The target was a DUF5053 domain-containing protein from Bacteroidaceae, and the sequence used may represent one domain of it. Its site was mostly helical, with a few loop residues, and mixed hydrophobic, polar and charged side chains.

Target sequence: METEKIKVSVNQGLPMIAEMIKFKYVTDYIGKSSSWIYHKMNHETTTTTSKGFSQSDIDLLNTVFKEIGEKLLSTRISSVESDDIIESRQKIVSQIKELSKVICMPYIYINKLGKNITWYKKRMSCPEKYRFKDEEITLFNMSIVEIGNKLLSIELTL

The starting design was an 81-residue minibinder: HEFDFENPKLKKLLKEYSDVEIEEVALFKDEETGNPLLLVIFKDEMVIAVFVNKDGKIKHAFPMDYEEAKDLIKEGKEKQQ

All structures and binding effects described here were computed, not measured. Each trial mutated the best binder so far, called the current lead, and was compared with it.

Trial 1 combined E32->L, in a binder loop, with E75->R, in its second helix. The starting design had no reliable pose on the target, so neither glutamate had known partners. The sequence containing both mutations was predicted to bind more loosely, and they were dropped. It also lacked a reliable pose, leaving no contacts to explain the decline.

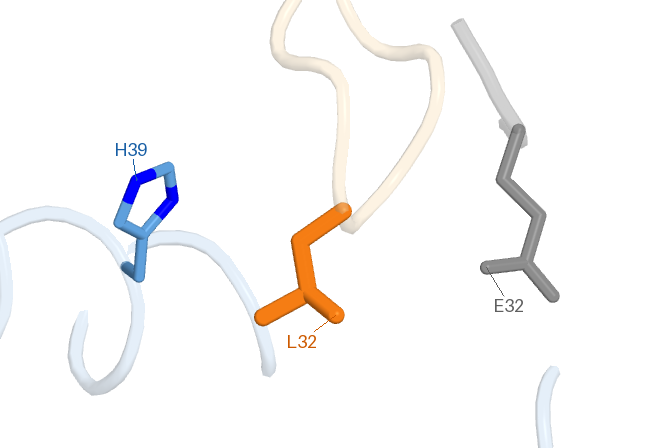
E32->L near target H39, with the old binder laid onto the new pose; in close-ups the old side chain is gray, the new one orange and target residues blue. Only one of the repeated predictions is pictured each time, with dashes for its possible hydrogen bonds; a bond that most other predictions lack is treated as absent in the text.

Trial 2 made D65->I, swapping an acidic loop residue, likewise without known partners, for a branched hydrophobic one. The variant was modelled as associating less readily than the current lead and was set aside. Its placement stayed uncertain, so the cause was unclear.

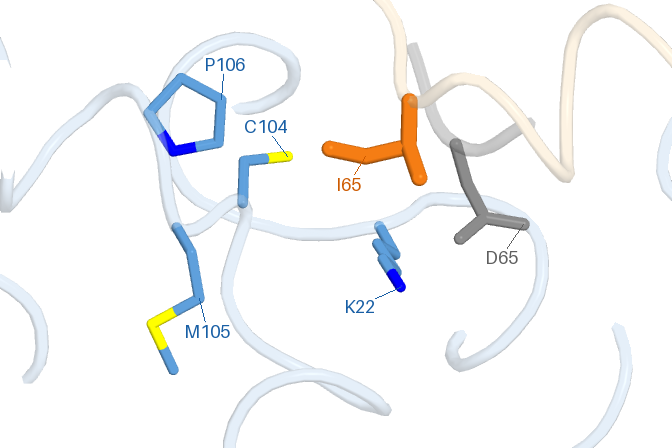
D65->I with target K22, C104, M105 and P106.

Trial 3 made E16->Y in the binder's first helix, where the glutamate had no assignable contacts. This variant was expected to show far stronger binding and became the current lead. The binder now had a well-defined pose, in which Y16 rested against target I110 and hydrogen-bonded to target N111. Tyrosine probably suited this spot because it offers both a ring to cover a hydrophobic side chain and a hydroxyl for a neighbouring amide.

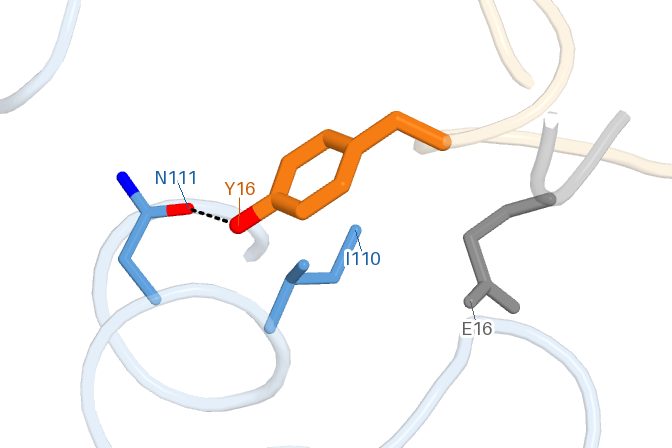
E16->Y with target I110 and N111, the old binder laid onto the new pose.

Trial 4 paired F51->A, in the third strand, with E68->D, in the second helix. Binder F51 had lain against target M41 and N42, while E68 had touched target K24, S34 and Y38 and hydrogen-bonded to Y38. Once both were made, the predicted interaction was severely undermined, and the pair was rejected. The complex lost its defined pose. Removing the ring may have left a gap, and aspartate may have been too short, but the effects could not be separated.

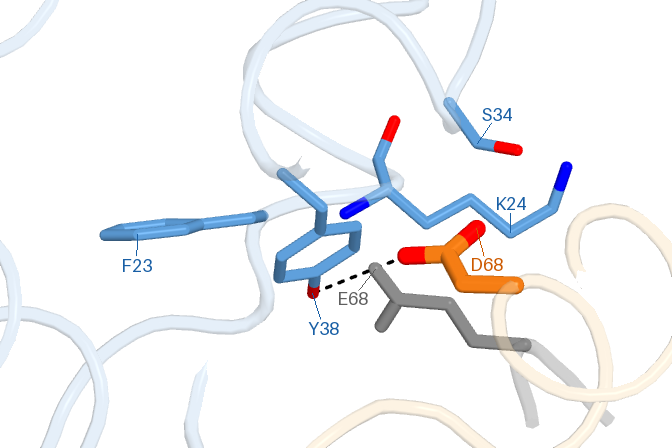
E68->D with target F23, K24, S34 and Y38.

Trial 5 reversed a loop charge with E31->K. The glutamate had only grazed target K51. Versus the current lead, the variant was predicted to be about as good a binder, so E31 stayed. The lysine made the same marginal contact, suggesting that this position was too peripheral for its charge to matter.

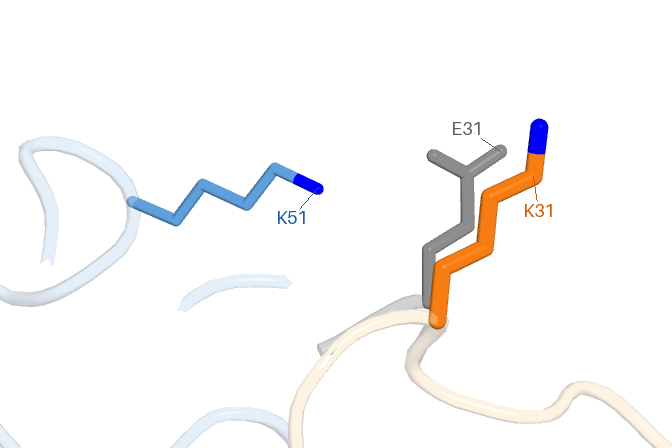
E31->K with target K51.

Trial 6 made D30->N in the first strand, where the aspartate had leaned on target H43 and hydrogen-bonded to it. With this mutation the target was expected to be held more weakly, and it was not adopted. N30 bonded to the backbone of target N42 instead, while binder N35 lost its own bond to that backbone. Binder F62 also left target P15, although T33 gained contact with target E44. The carboxylate was probably the better partner for the histidine, and the amide may have competed with N35.

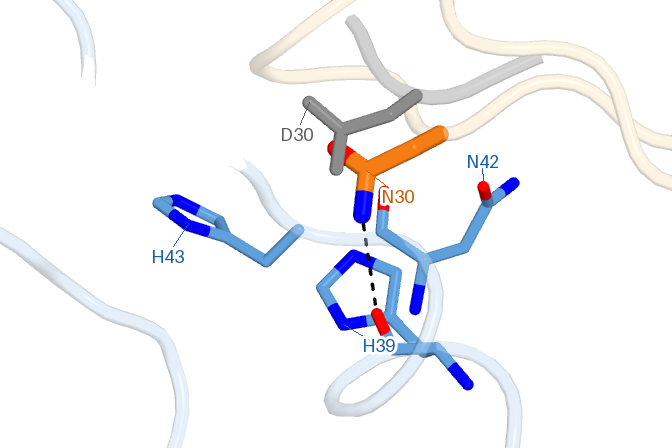
D30->N with target H39, N42 and H43.

Trial 7 combined the loop mutation M64->N with E68->Y. Both original residues had rested on target Y38, with E68 also hydrogen-bonding to it and touching target K24 and S34. The sequence containing the pair bound far more loosely in the prediction and was discarded. N64 traded packing for a hydrogen bond to Y38, and binder L37 gained contact with that ring. Y68 kept the same neighbours but bonded to the S34 backbone instead. Lost hydrophobic cover from methionine or the bulk of tyrosine might have been responsible.

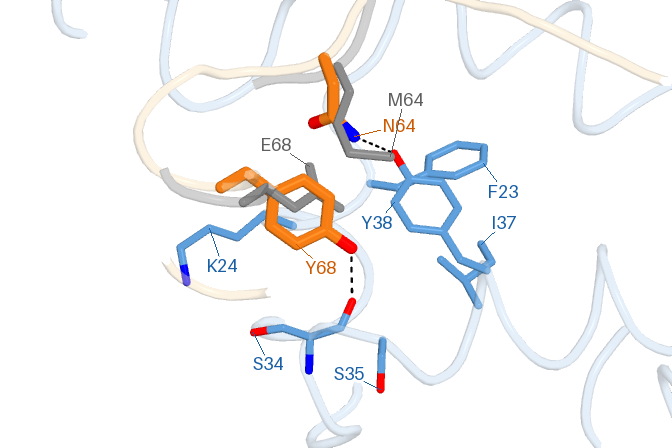
E68->Y and M64->N with target K24, S34, S35 and Y38.

Trial 8 paired E32->P with E68->A. Binder E32 had sat against target H43, and E68 against target K24, S34 and Y38. The variant was computed to associate much less readily, leaving the current lead in place. Neither new residue kept a steady contact, and binder T33, N35 and F62 lost interactions with target H43, N42 and E19, respectively. New contacts, including hydrogen bonds from binder D30 to target H39 and binder D71 to target S34, did not compensate. Proline may have distorted the loop, while alanine probably lacked reach.

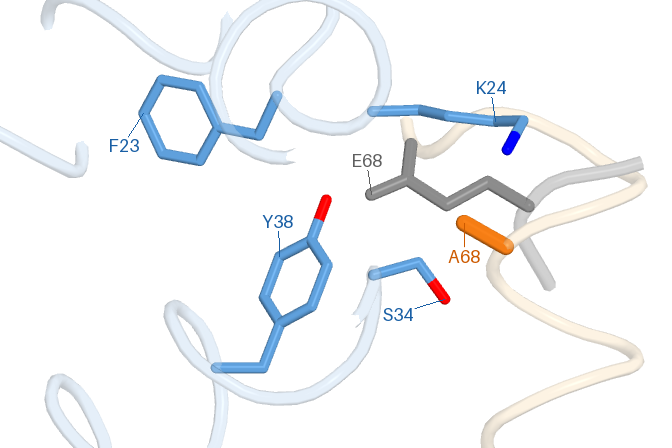
E68->A with target F23, K24, S34 and Y38.

Trial 9 made K29->H in the first strand and T33->R in the following loop. K29 had brushed target N42, and T33 had pressed against target H43. Much weaker binding was predicted, and neither mutation was kept. H29 had no stable partner, and R33 sat near the likewise positive target K51. Binder E32 lost its contact with H43, and binder N35 and F51 lost interactions with N42. Charge repulsion plausibly displaced the loop, though the histidine may have contributed.

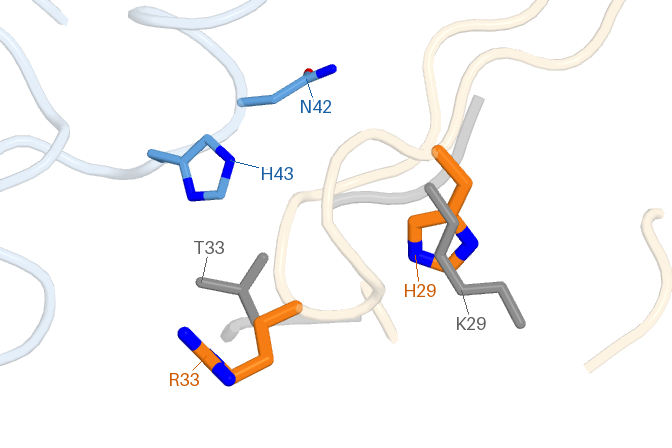
T33->R and K29->H with target N42 and H43.

Trial 10 introduced F62->Q and E68->Q. Binder F62, in the fourth strand, had nestled among target P15, A18, E19, Y38 and M41, and E68 had bonded to Y38 while touching target K24 and S34. With both glutamines, the modelled interaction was greatly weakened, and the variant was dropped. No dependable pose remained. A polar amide was probably a poor fit for the largely hydrophobic pocket around F62, but the lost charge at position 68 could also have mattered.

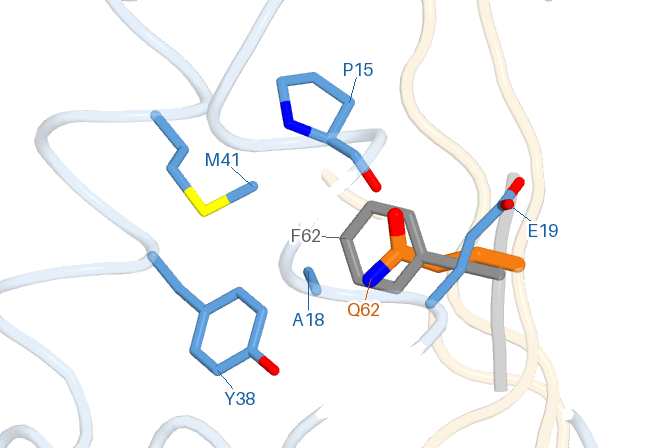
F62->Q with target P15, A18, E19, Y38 and M41.

Trial 11 made F62->Y alone, adding a hydroxyl to the ring in that same pocket. Against the current lead, the variant was predicted to be the weaker binder, so phenylalanine stayed. Y62 still touched target A18 and E19 but no longer P15, Y38 or M41. The pocket seemingly had no room or partner for the hydroxyl.

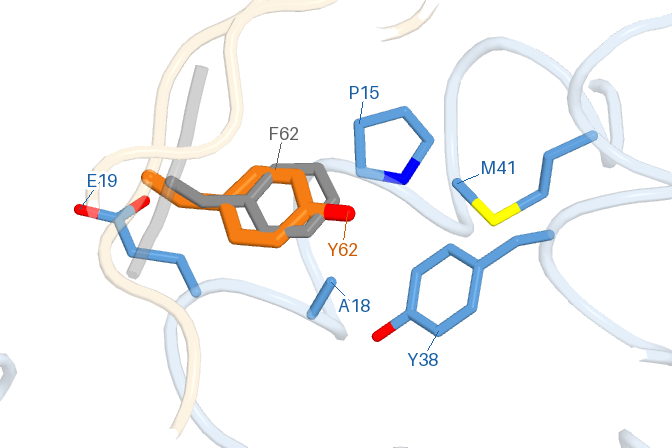
F62->Y with target P15, A18, E19, Y38 and M41.

Trial 12 neutralised a third-strand residue with E45->Q. The glutamate had made only glancing contact with target I117 and K121. The target was expected to be held about equally tightly, and the current lead was retained. Glutamine was just as loosely engaged, so the charge apparently contributed little in this pose.

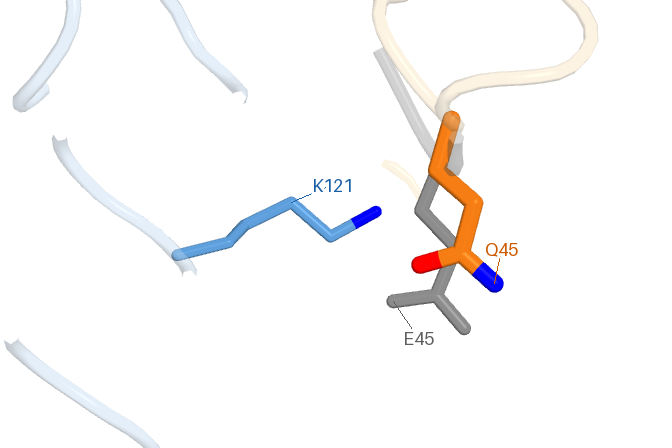
E45->Q with target K121.

Trial 13 combined N35->G, in the second strand, with F62->L. Binder N35 had lain against target N42, hydrogen-bonding through its own backbone and to that of N42, and F62 had filled the pocket between target P15 and Y38. The sequence containing both was predicted to bind far more loosely and was rejected. Its pose was unreliable. Glycine may have loosened the strand and leucine underfilled the pocket, but neither was tried alone.

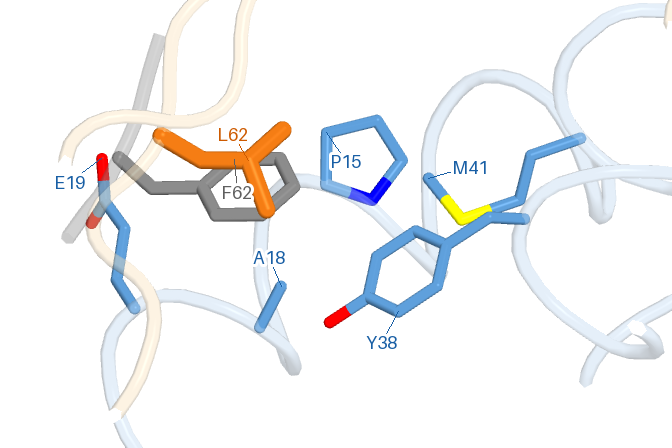
F62->L with target P15, A18, E19, Y38 and M41.

Trial 14 made L37->W in the second strand and P63->M in the fourth. L37 had touched target N42, and P63 had fitted against target C104 and P106. The variant associated far less readily in the model and was not carried forward. W37 reached target Y38 as well as N42, and binder E32 left target H43 for a salt bridge with target K51. M63 merely skimmed its surroundings, while binder Y16 lost its bond to target N111 and Y17 lost contact with target I110. The larger side chains may have pushed the binder off that patch.

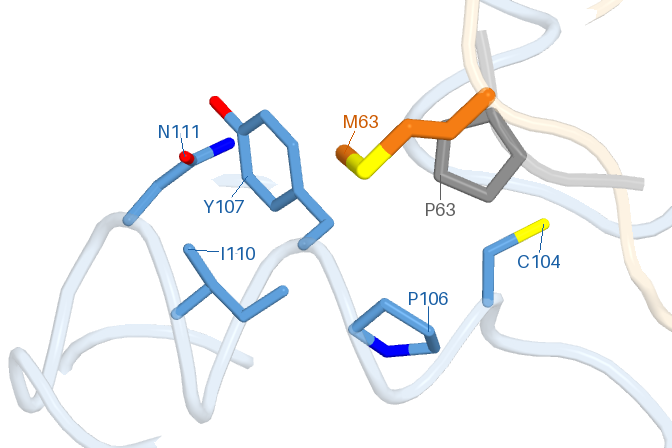
P63->M with target C104, P106, Y107, I110 and N111.

Trial 15 changed adjacent second-strand residues, P36->S and L37->M. P36 had scarcely reached target N42, and L37 had rested on it. The variant was expected to show stronger binding and became the current lead, keeping Y16. M37 settled on target Y38, and the backbones of binder S36 and F28 hydrogen-bonded to N42, replacing the bond from binder N35's backbone. Binder E32 also formed a salt bridge with target K51. Replacing proline frees a backbone NH, and flexible methionine may have adapted well to the ring, but neither mutation could be credited alone.

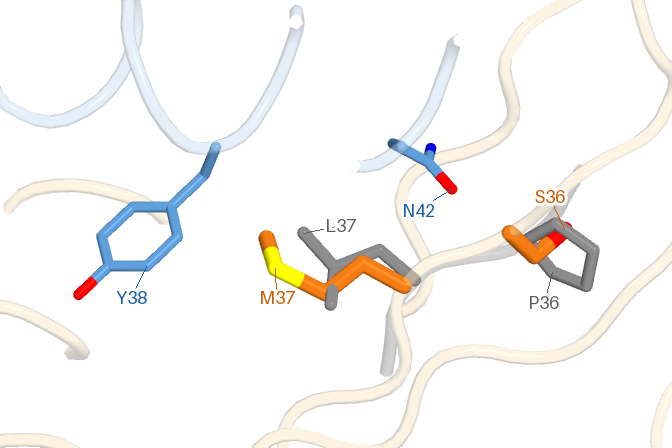
L37->M and P36->S with target Y38 and N42.

Trial 16 paired H60->A, in the fourth strand, with E68->H. Binder H60 had touched target P15, and E68 had contacted target K24, S34 and Y38, now hydrogen-bonding to both S34 and Y38. Once both were made, the predicted interaction was roughly preserved, and the current lead stayed. A60 still touched P15, and H68 kept its packing without the hydrogen bonds. Those bonds and the H60 ring therefore seemed dispensable here, unless the mutations offset each other.

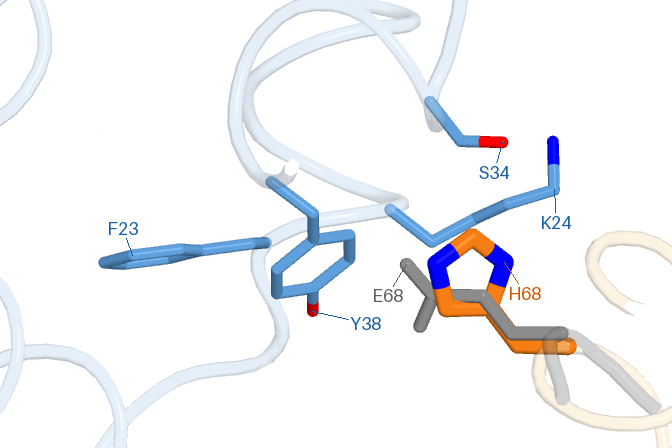
E68->H with target F23, K24, S34 and Y38.

The best design overall came from trial 15 and carried E16->Y, P36->S and L37->M. It had a well-defined interface and was predicted to bind far better than the start.

Final sequence: HEFDFENPKLKKLLKYYSDVEIEEVALFKDEETGNSMLLVIFKDEMVIAVFVNKDGKIKHAFPMDYEEAKDLIKEGKEKQQ

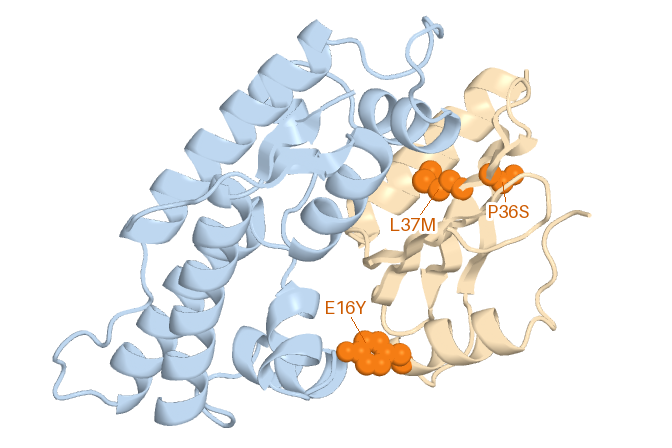
The whole final complex, with the target pale blue, the binder pale orange and side chains that differ from the start as orange spheres.

The predictions favored tyrosine at binder position 16, against target I110 and N111, and phenylalanine at 62, in the pocket lined by target P15, A18, E19, Y38 and M41. Around target N42 and H43 they favored aspartate at binder position 30 and, as a pair, serine at 36 and methionine at 37, the latter on target Y38. Binder N35, F51, P63, M64 and E68 also carried the interface, though they were only changed alongside other residues. Histidine was tolerated at 68, so acidity there did not appear essential. Binder positions 31, 45 and 60 looked permissive where tested.

The models argued against a hydroxyl on the ring at 62 and an amide at 30. More tentatively, they disfavored a positive charge at 33 near target K51, proline at 32, and bulky replacements at 37 and 63 together. New contacts elsewhere generally did not make up for disturbing the packing and hydrogen bonds at target I110, N111, N42 and H43.